# Side-chain replacements in an antibody Fv against a DUF4242 protein

The target was a bacterial DUF4242 domain-containing protein, possibly a single domain of it. Its binding site combined a largely polar helix with a neighbouring strand and loops bearing hydrophobic side chains.

Target sequence: MFITIEHQIHDSAGFQQCAERVFPLPEALHVHQFLPAEDLSRAVCLYEAPSIDRLRDYLDPLLGQTSTQRYFPVAEAHAIGLPMQQLA

Starting Fv: VH: QVQLQQSGPRLVRPSQTLSLTCAISGDSLSTFLVSWSWIRQSPSRGLEWLGRTFWAGDFHNDYAVSVKSRITVNPDTSRNQFTLQLNSVTPEDTALYYCARYAVIIIPQPRPGIDYWGQGTLVTVSS VL: QSALTQPASVSGSPGQSITISCTGTSSEVEDPRAVNWYQQHPDKAPKVLLYEVSKRASGVSSRFSGSKSGNTASLTISGLQAEDQADYHCSSRGTKEPLVFGGGTKLTVL

A model of the two together, with the target as the first chain:
């Protein structure tokens, strides 16, 4: 399923250091977009994952010291611009 | 295409400061989720990461434990370059020095790693 | 001592397959899944071959492949060619530093 993540970034240098530890993603997780705001106070991501819980359980421990993540499932039937699925 | 061009003296006396410059073309020093590193190579120690600078709204630095007391990496946004200063050098600092770009995201996929290296500068520390 | 252990040298004949290992410890390497591989010809800067154990960089031949088992990543070169004679370096994220390297492996093609 496609999931949008809103990151509220309260420590942008720490966020970069934490983002380095996010990769490699587990095989079931894929990131398609990373859209940081110009002031680096927030970012929007588009992920693919089996569930929001799987994605949150991976990302929140890695990023939670430097950002707050909010997860929203994408209404795929109404979405414009979703990528072709690249999952094996 | 990103290119990293190194400059600086190739001979440094013991106890002096080693100073090298890396000029960046095809990218900006002030790029989020990118860091700019210095790495050296010697026959006895192989490749050794020394330190980095990175922009995340402001510039920040990380340094290797082994050189932390002697190293400074300085960004210069007006010239789009960054410098290495290594103080109090000894013959053990003789090495081939590289600057490098480390990117968290390498389009189309996020893949942390070094994707561009400078040409290398052999620095000899001797009397 | 390097945070990642590689053999000092390996050799093979043209057409053969060879494997270079890269082993880390949990005390010095944060995540053995984050291993990258670099090729370095004499008098040249290193060049990335593989990201994240097995993902080939752009333009890298499918003769280069990677795998891992436990704390050991492996680079395999199939159909060995004379131009593969080079130094090969692995890297990963360290527990204290964002980047650590193996000691390097000299590949000789006989």
């Amino acid at each position: 399923m496609f999931i949008t993540i809103e990151h509220q970034i309260h420590d942008s240098a720490g966020f970069q250091q934490c983002a380095e530890r996010v990769f490699p993603l587990p095989e079931a997780l894929h990131v398609h977009q990373f859209l940081p705001a110009e002031d680096l106070s927030r970012a929007v991501c588009l992920y693919e994952a089996p569930s929001i819980d799987r994605l949150r359980d991976y990302l929140d421990p890695l990023l939670g010291q430097t950002s707050t993540q909010r997860y929203f499932p994408v209404a795929e039937a109404h979405a414009i611009g979703l990528p072709m699925q690249q999952l094996a | 295409q990103v290119q990293l061009q190194q400059s600086g003296p190739r001979l440094v006396r013991p106890s002096q400061t080693l100073s090298l410059t890396c000029a960046i073309s095809g990218d900006s020093l002030s790029t989020f989720l990118v860091s700019w590193s210095w790495i050296r190579q010697s026959p006895s120690r192989g490749l050794e990461w020394l330190g980095r600078t990175f922009w995340a709204g402001d510039f920040h630095n990380d340094y290797a434990v082994s050189v932390k007391s002697r190293i400074t990496v300085n960004p210069d946004t007006s010239r789009n370059q960054f410098t290495l200063q290594l103080n109090s050098v000894t013959p053990e600092d003789t090495a081939l020095y590289y600057c490098a770009r480390y990117a968290v995201i390498i389009i189309p996929q996020p893949r942390p790693g070094i994707d561009y290296w400078g040409q290398g500068t052999l620095v000899t520390v001797s009397s | 001592q390097s945070a990642l252990t590689q053999p000092a040298s390996v050799s093979g004949s043209p057409g053969q397959s060879i494997t270079i290992s890269c082993t880390g410890t949990s005390s010095e390497v944060e995540d053995p899944r984050a291993v990258n591989w670099y090729q370095q010809h004499p008098d040249k800067a290193p060049k990335v071959l593989l990201y994240e154990v097995s993902k080939r960089a752009s333009g890298v031949s499918s003769r280069f492949s990677g795998s891992k088992s436990g704390n050991t990543a492996s680079l395999t070169i199939s159909g060995l060619q004379a131009e593969d004679q080079a130094d090969y370096h692995c890297s990963s994220r360290g527990t204290k530093e964002p980047l650590v390297f193996g000691g390097g492996t000299k590949l000789t093609v006989l």

HC and LC denote the binder's heavy and light chains, each numbered sequentially. All structures and binding outcomes were computed rather than measured. Each variant was built on the working design, the best found so far, and compared with it.

## HC Leu33Arg + Val34Pro

HC Leu33 and Val34 both formed backbone hydrogen bonds to target Gln16, and the leucine also lay against target Gln16 and Phe34. With arginine and proline in their places, predicted affinity was lower, and the starting design stayed. Both new residues only grazed Gln16, which bonded to the HC Phe32 backbone instead. Proline lacks an amide hydrogen and arginine suits an aromatic surface less well than leucine, so either could have contributed.

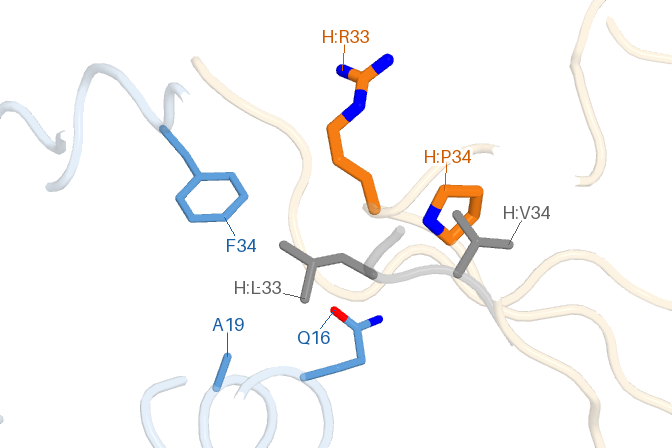
HC Leu33Arg + Val34Pro beside target Gln16, Ala19 and Phe34, with old side chains gray, new ones orange and target residues blue. The close-ups each come from a single predicted structure, whose polar contacts are dashed; the text follows the consensus of the predictions, so the two can differ.

## HC Ser30Lys + LC Pro98Phe

HC Ser30 had no stable target contact, while LC Pro98 just reached target Glu20. The variant ranked higher and became the working design. LC Phe98 rested against Glu20, whereas HC Lys30 found no partner. The added surface plausibly outweighed losses elsewhere, including the hydrogen bond from HC Asp62 to target Gln17, although neither replacement was tested alone.

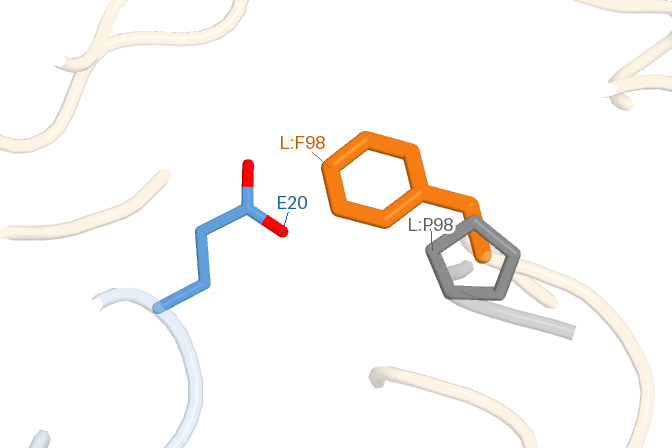
LC Pro98Phe beside target Glu20.

## HC Phe32Thr + LC Asp31Ala

The HC Phe32 ring sat among target Phe34, Pro36 and Leu40, and LC Asp31 brushed target Phe23 and Pro24. This pair came out behind in the prediction and was dropped. HC Thr32 made only glancing contacts, and LC Ala31 made no lasting ones. A small polar side chain probably covered the hydrophobic patch poorly.

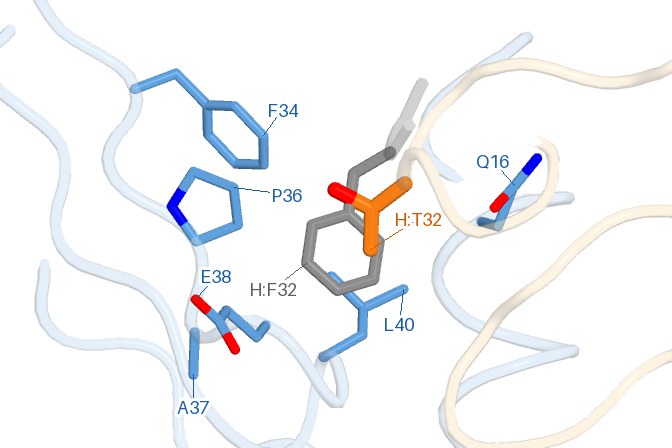
HC Phe32Thr with target Phe34, Pro36 and Leu40.

## HC Leu33Trp + Pro110Val

HC Leu33 touched target Gln16 and Phe34, while HC Pro110 met target Phe23 and Val31. Predicted affinity was far lower, and neither replacement was kept. Tryptophan reached additional target residues, Phe15 and Ala19, but lost the backbone bond to Gln16, and valine disengaged. The extra bulk apparently could not compensate, and removing proline may also have loosened CDR-H3.

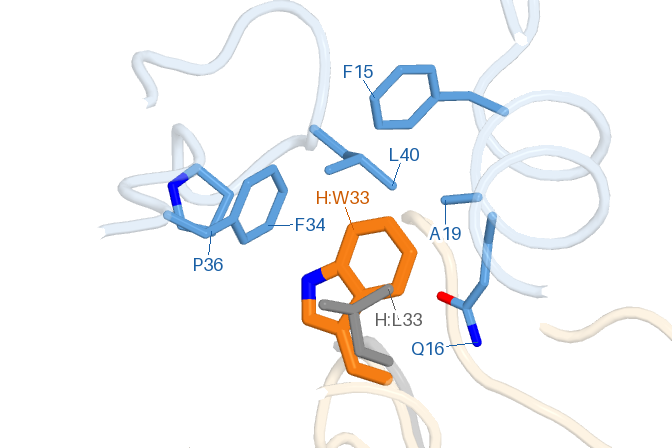
HC Leu33Trp near target Phe15, Gln16, Ala19 and Phe34.

## HC Val104Tyr + LC Phe98Arg

Both outgoing residues contacted target Glu20, and HC Val104 also touched target Phe23. The variant ranked lower and was set aside. Tyrosine hydrogen-bonded to Glu20 but gave up Phe23. Arginine met target Gln17 and approached target Arg21, so repulsion between like charges may have offset the new bond.

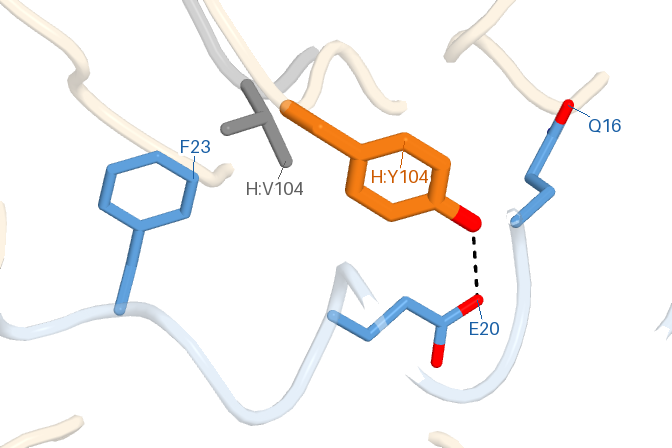
HC Val104Tyr with target Gln16, Glu20 and Phe23.

## HC Arg52Met + His60Glu

HC Arg52 formed a salt bridge with target Glu20, and HC His60 leaned on target Ala13. Together the replacements were expected to hurt greatly, so the working design stood. Glutamate preserved the Ala13 contact, but methionine had no stable partner, and HC Ala56 lost its hold on target Ser12. Removing the salt bridge while adding negative charge near an acidic target residue was the likely cost.

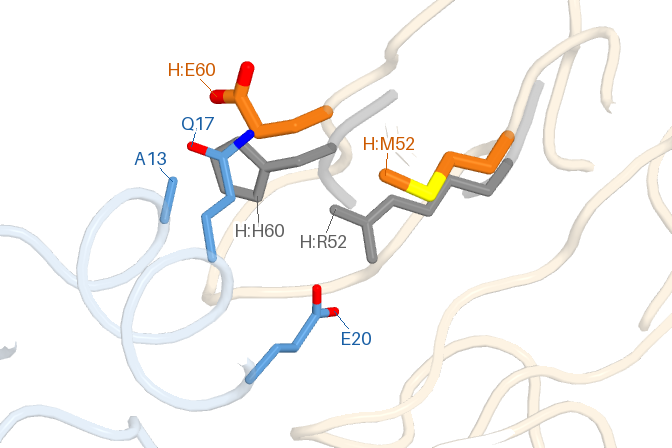
HC Arg52Met + His60Glu beside target Ala13, Gln17 and Glu20.

## HC Arg52Lys + LC Arg93Asp

While HC Arg52 paired with the side chain of target Glu20, LC Arg93 hydrogen-bonded to the target backbone at Glu20 and Phe23. This variant fell far behind in the prediction and was discarded. Lysine maintained the salt bridge, but aspartate lost both backbone bonds. Aspartate cannot donate hydrogen bonds to carbonyls, which suggested a loss on the LC side, though lysine may have contributed.

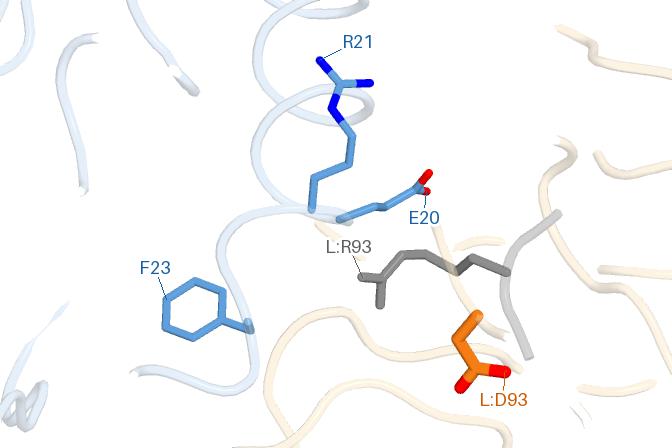
LC Arg93Asp near target Glu20, Arg21 and Phe23.

## HC Ala56Asn + Ile106Phe

HC Ala56 fitted against target Ser12 and Ala13, with a backbone hydrogen bond to the serine; HC Ile106 had no persistent contact. The pair ranked much lower and was not retained. Asparagine bonded to the Ser12 backbone and traded Ala13 for target Leu40, while phenylalanine remained unengaged. Hydrogen bonds from HC Val34 to target Gln16 and LC Arg93 to target Glu20 disappeared, suggesting that the larger residues disturbed the wider fit.

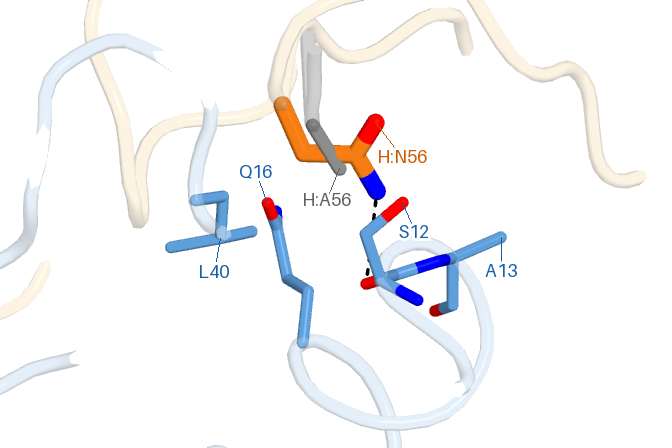
HC Ala56Asn with target Ser12, Ala13, Gln16 and Leu40.

## HC Phe32Met + His60Leu

HC Phe32 covered target Phe34, Pro36 and Leu40, and HC His60 touched target Ala13. Lower predicted affinity left the working design unchanged. Leucine still met Ala13, although HC Phe54 no longer did, and methionine missed target Phe34. As with threonine, losing the broad aromatic face probably mattered.

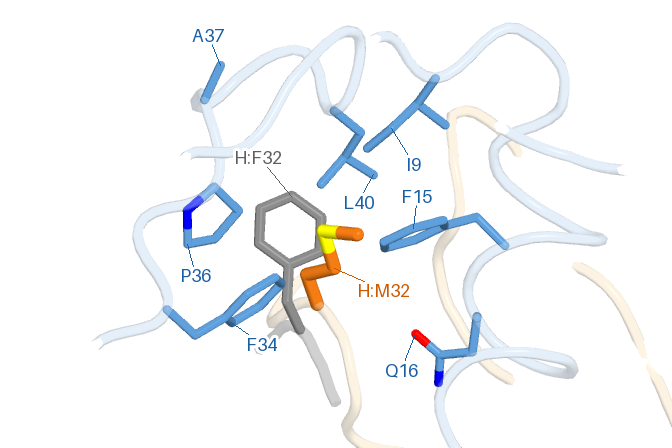
HC Phe32Met among target Phe15, Phe34, Pro36 and Leu40.

## HC Pro112Tyr + LC Asp31Asn

HC Pro112 rested on target Phe23, and LC Asp31 skimmed target Phe23 and Pro24. These replacements were expected to hurt and were not carried forward. Tyrosine nevertheless kept Phe23 and both touched and hydrogen-bonded to target Glu20, while asparagine grazed Pro24. The contacts did not explain the result.

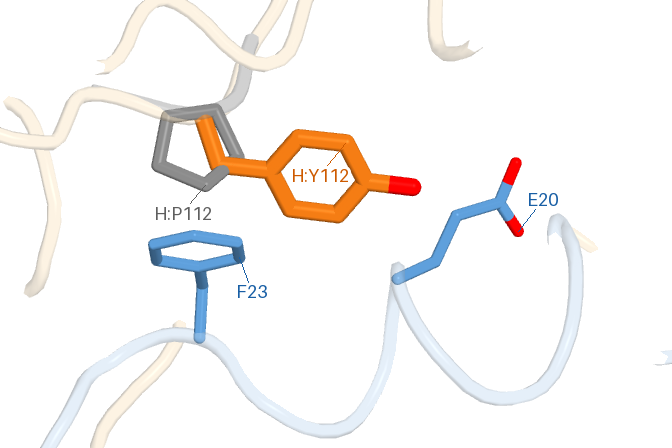
HC Pro112Tyr beside target Glu20 and Phe23.

## HC Pro112Ile + LC Glu28Asp

Target Phe23 was again the partner of HC Pro112, whereas LC Glu28 had none. Predicted affinity was higher, and both replacements entered the working design. Isoleucine spanned target Glu20 and Phe23, HC Pro110 shifted from Phe23 to target Leu25 and His30, and LC Asp28 stayed unengaged. A compact aliphatic residue may have seated the loop better than proline or tyrosine, although an LC contribution could not be excluded.

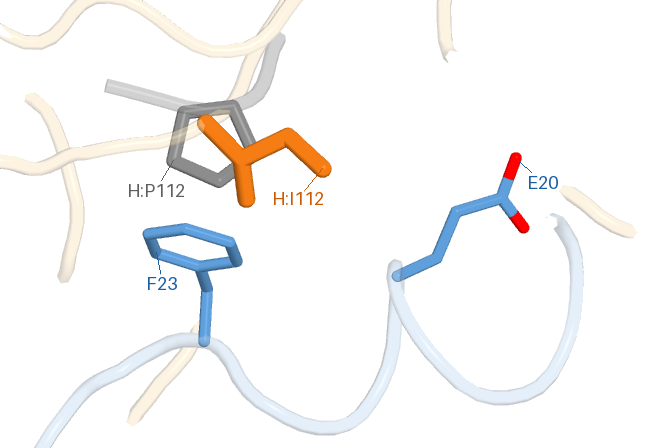
HC Pro112Ile beside target Glu20 and Phe23.

## HC Ile106Leu + Ile107Asp

HC Ile106 now touched target His32, while HC Ile107 lacked a stable contact. The variant came out ahead in the prediction and became the working design. Leucine lay against target Gln33 instead, and aspartate had no partner. Leucine's different branching may have suited the strand, or aspartate may have suited an exposed position; the pair did not separate these effects.

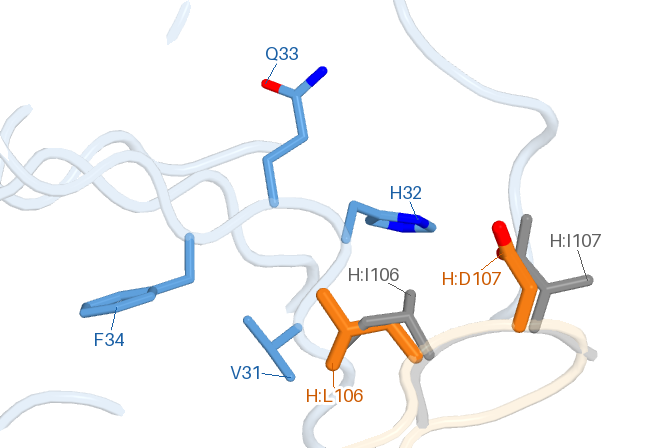
HC Ile106Leu + Ile107Asp along target Val31, His32, Gln33 and Phe34.

## HC Leu33Asp + Leu106Ala

HC Leu33 engaged target Gln16 and Phe34, and HC Leu106 met target Gln33. With both replaced, the design ranked far lower, so the leucines stayed. Aspartate retained only Phe34, losing the backbone bond to Gln16, and alanine lost contact. HC Pro110 also left target Leu25 and His30. Placing a carboxylate against an aromatic ring while removing hydrophobic surface probably accounted for the decline.

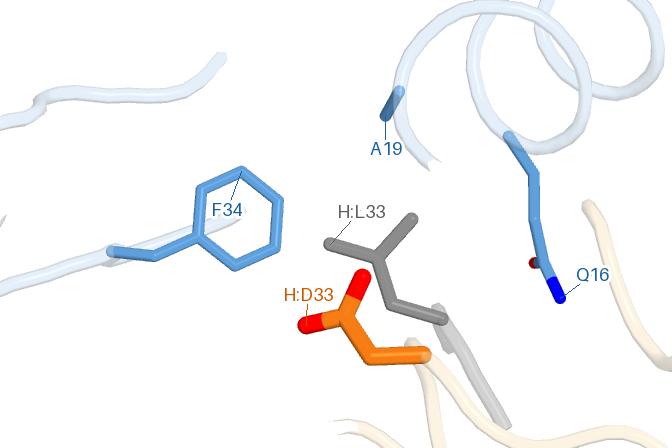
HC Leu33Asp near target Gln16, Ala19 and Phe34.

## HC Leu106Ile + Ile112Pro

These replacements restored the starting residues where HC Leu106 touched target Gln33 and HC Ile112 touched target Glu20 and Phe23. Predicted affinity was much lower, and the reversal was rejected. HC Ile106 made no lasting contact, HC Pro112 kept only Phe23, and HC Pro110 returned from target Leu25 and His30 to Phe23. This suggested that the two positions jointly influenced how CDR-H3 sat.

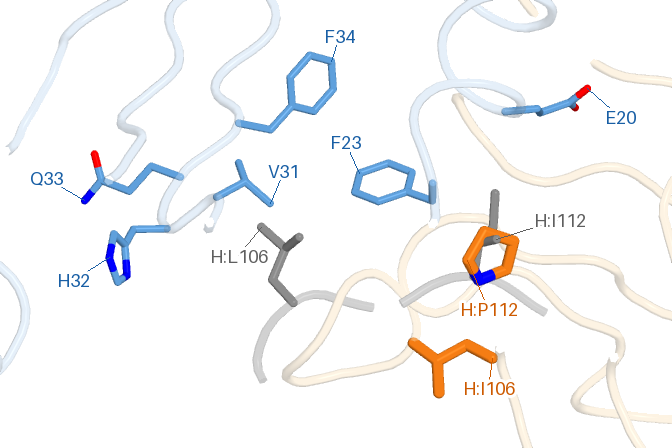
HC Leu106Ile + Ile112Pro with target Glu20, Phe23 and Val31 through Phe34.

## HC Pro110Leu + LC Asp31Met

HC Pro110 nestled among target Leu25, His30 and Val31, while LC Asp31 lightly touched target Phe23 and Pro24. The variant came out far behind in the prediction and was dropped. Leucine reached only Phe23, methionine had no stable partner, and HC Leu106 lost target Gln33. New hydrogen bonds from LC Arg33 to target Pro24 and Tyr58 did not compensate. As with valine earlier, the loop may have needed proline's rigidity.

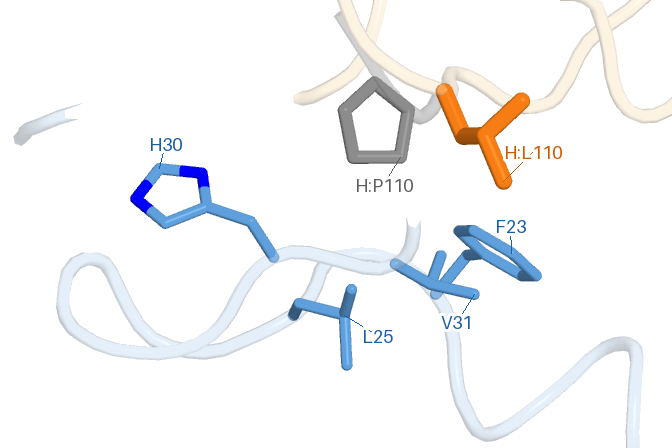
HC Pro110Leu near target Phe23, Leu25, His30 and Val31.

## The resulting design

The best design carried HC Ser30Lys + Ile106Leu + Ile107Asp + Pro112Ile and LC Glu28Asp + Pro98Phe. Its predicted affinity was far higher than that of the starting Fv, and its interface was modelled with confidence.

Final Fv: VH: QVQLQQSGPRLVRPSQTLSLTCAISGDSLKTFLVSWSWIRQSPSRGLEWLGRTFWAGDFHNDYAVSVKSRITVNPDTSRNQFTLQLNSVTPEDTALYYCARYAVILDPQPRIGIDYWGQGTLVTVSS VL: QSALTQPASVSGSPGQSITISCTGTSSDVEDPRAVNWYQQHPDKAPKVLLYEVSKRASGVSSRFSGSKSGNTASLTISGLQAEDQADYHCSSRGTKEFLVFGGGTKLTVL

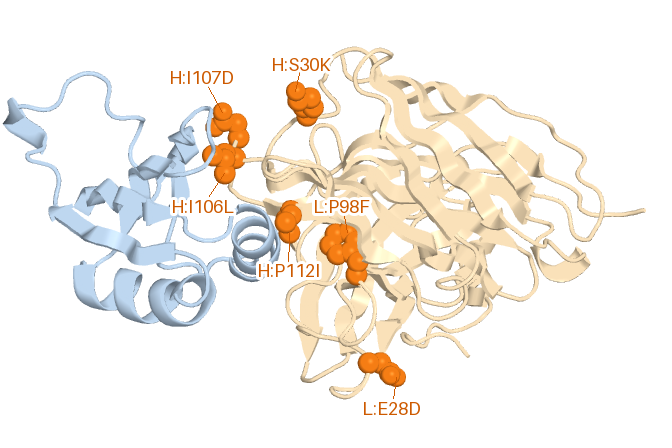
The final complex, with the target pale blue, the binder pale orange and side chains differing from the start as orange spheres.

## What the predictions favored

Along the target helix, the predictions favored specific polar partners: HC Arg52 for target Glu20, LC Arg93 for the nearby target backbone, and the backbones of HC Leu33 and Val34 for target Gln16. Small HC Ala56 suited target Ser12 and Ala13, and aromatic LC Phe98 lay against Glu20.

Across the strand and loops, they favored an aromatic ring at HC 32 for target Phe34, Pro36 and Leu40. In CDR-H3, the preferred combination was leucine at HC 106, proline at HC 110, and branched aliphatic residues at HC 104 and 112 against target Phe23.

Because replacements came in pairs, these preferences remained inferences. The predictions argued against charge or extra bulk at HC 33, positive charge near target Arg21, and trading an established fit for new hydrogen bonds.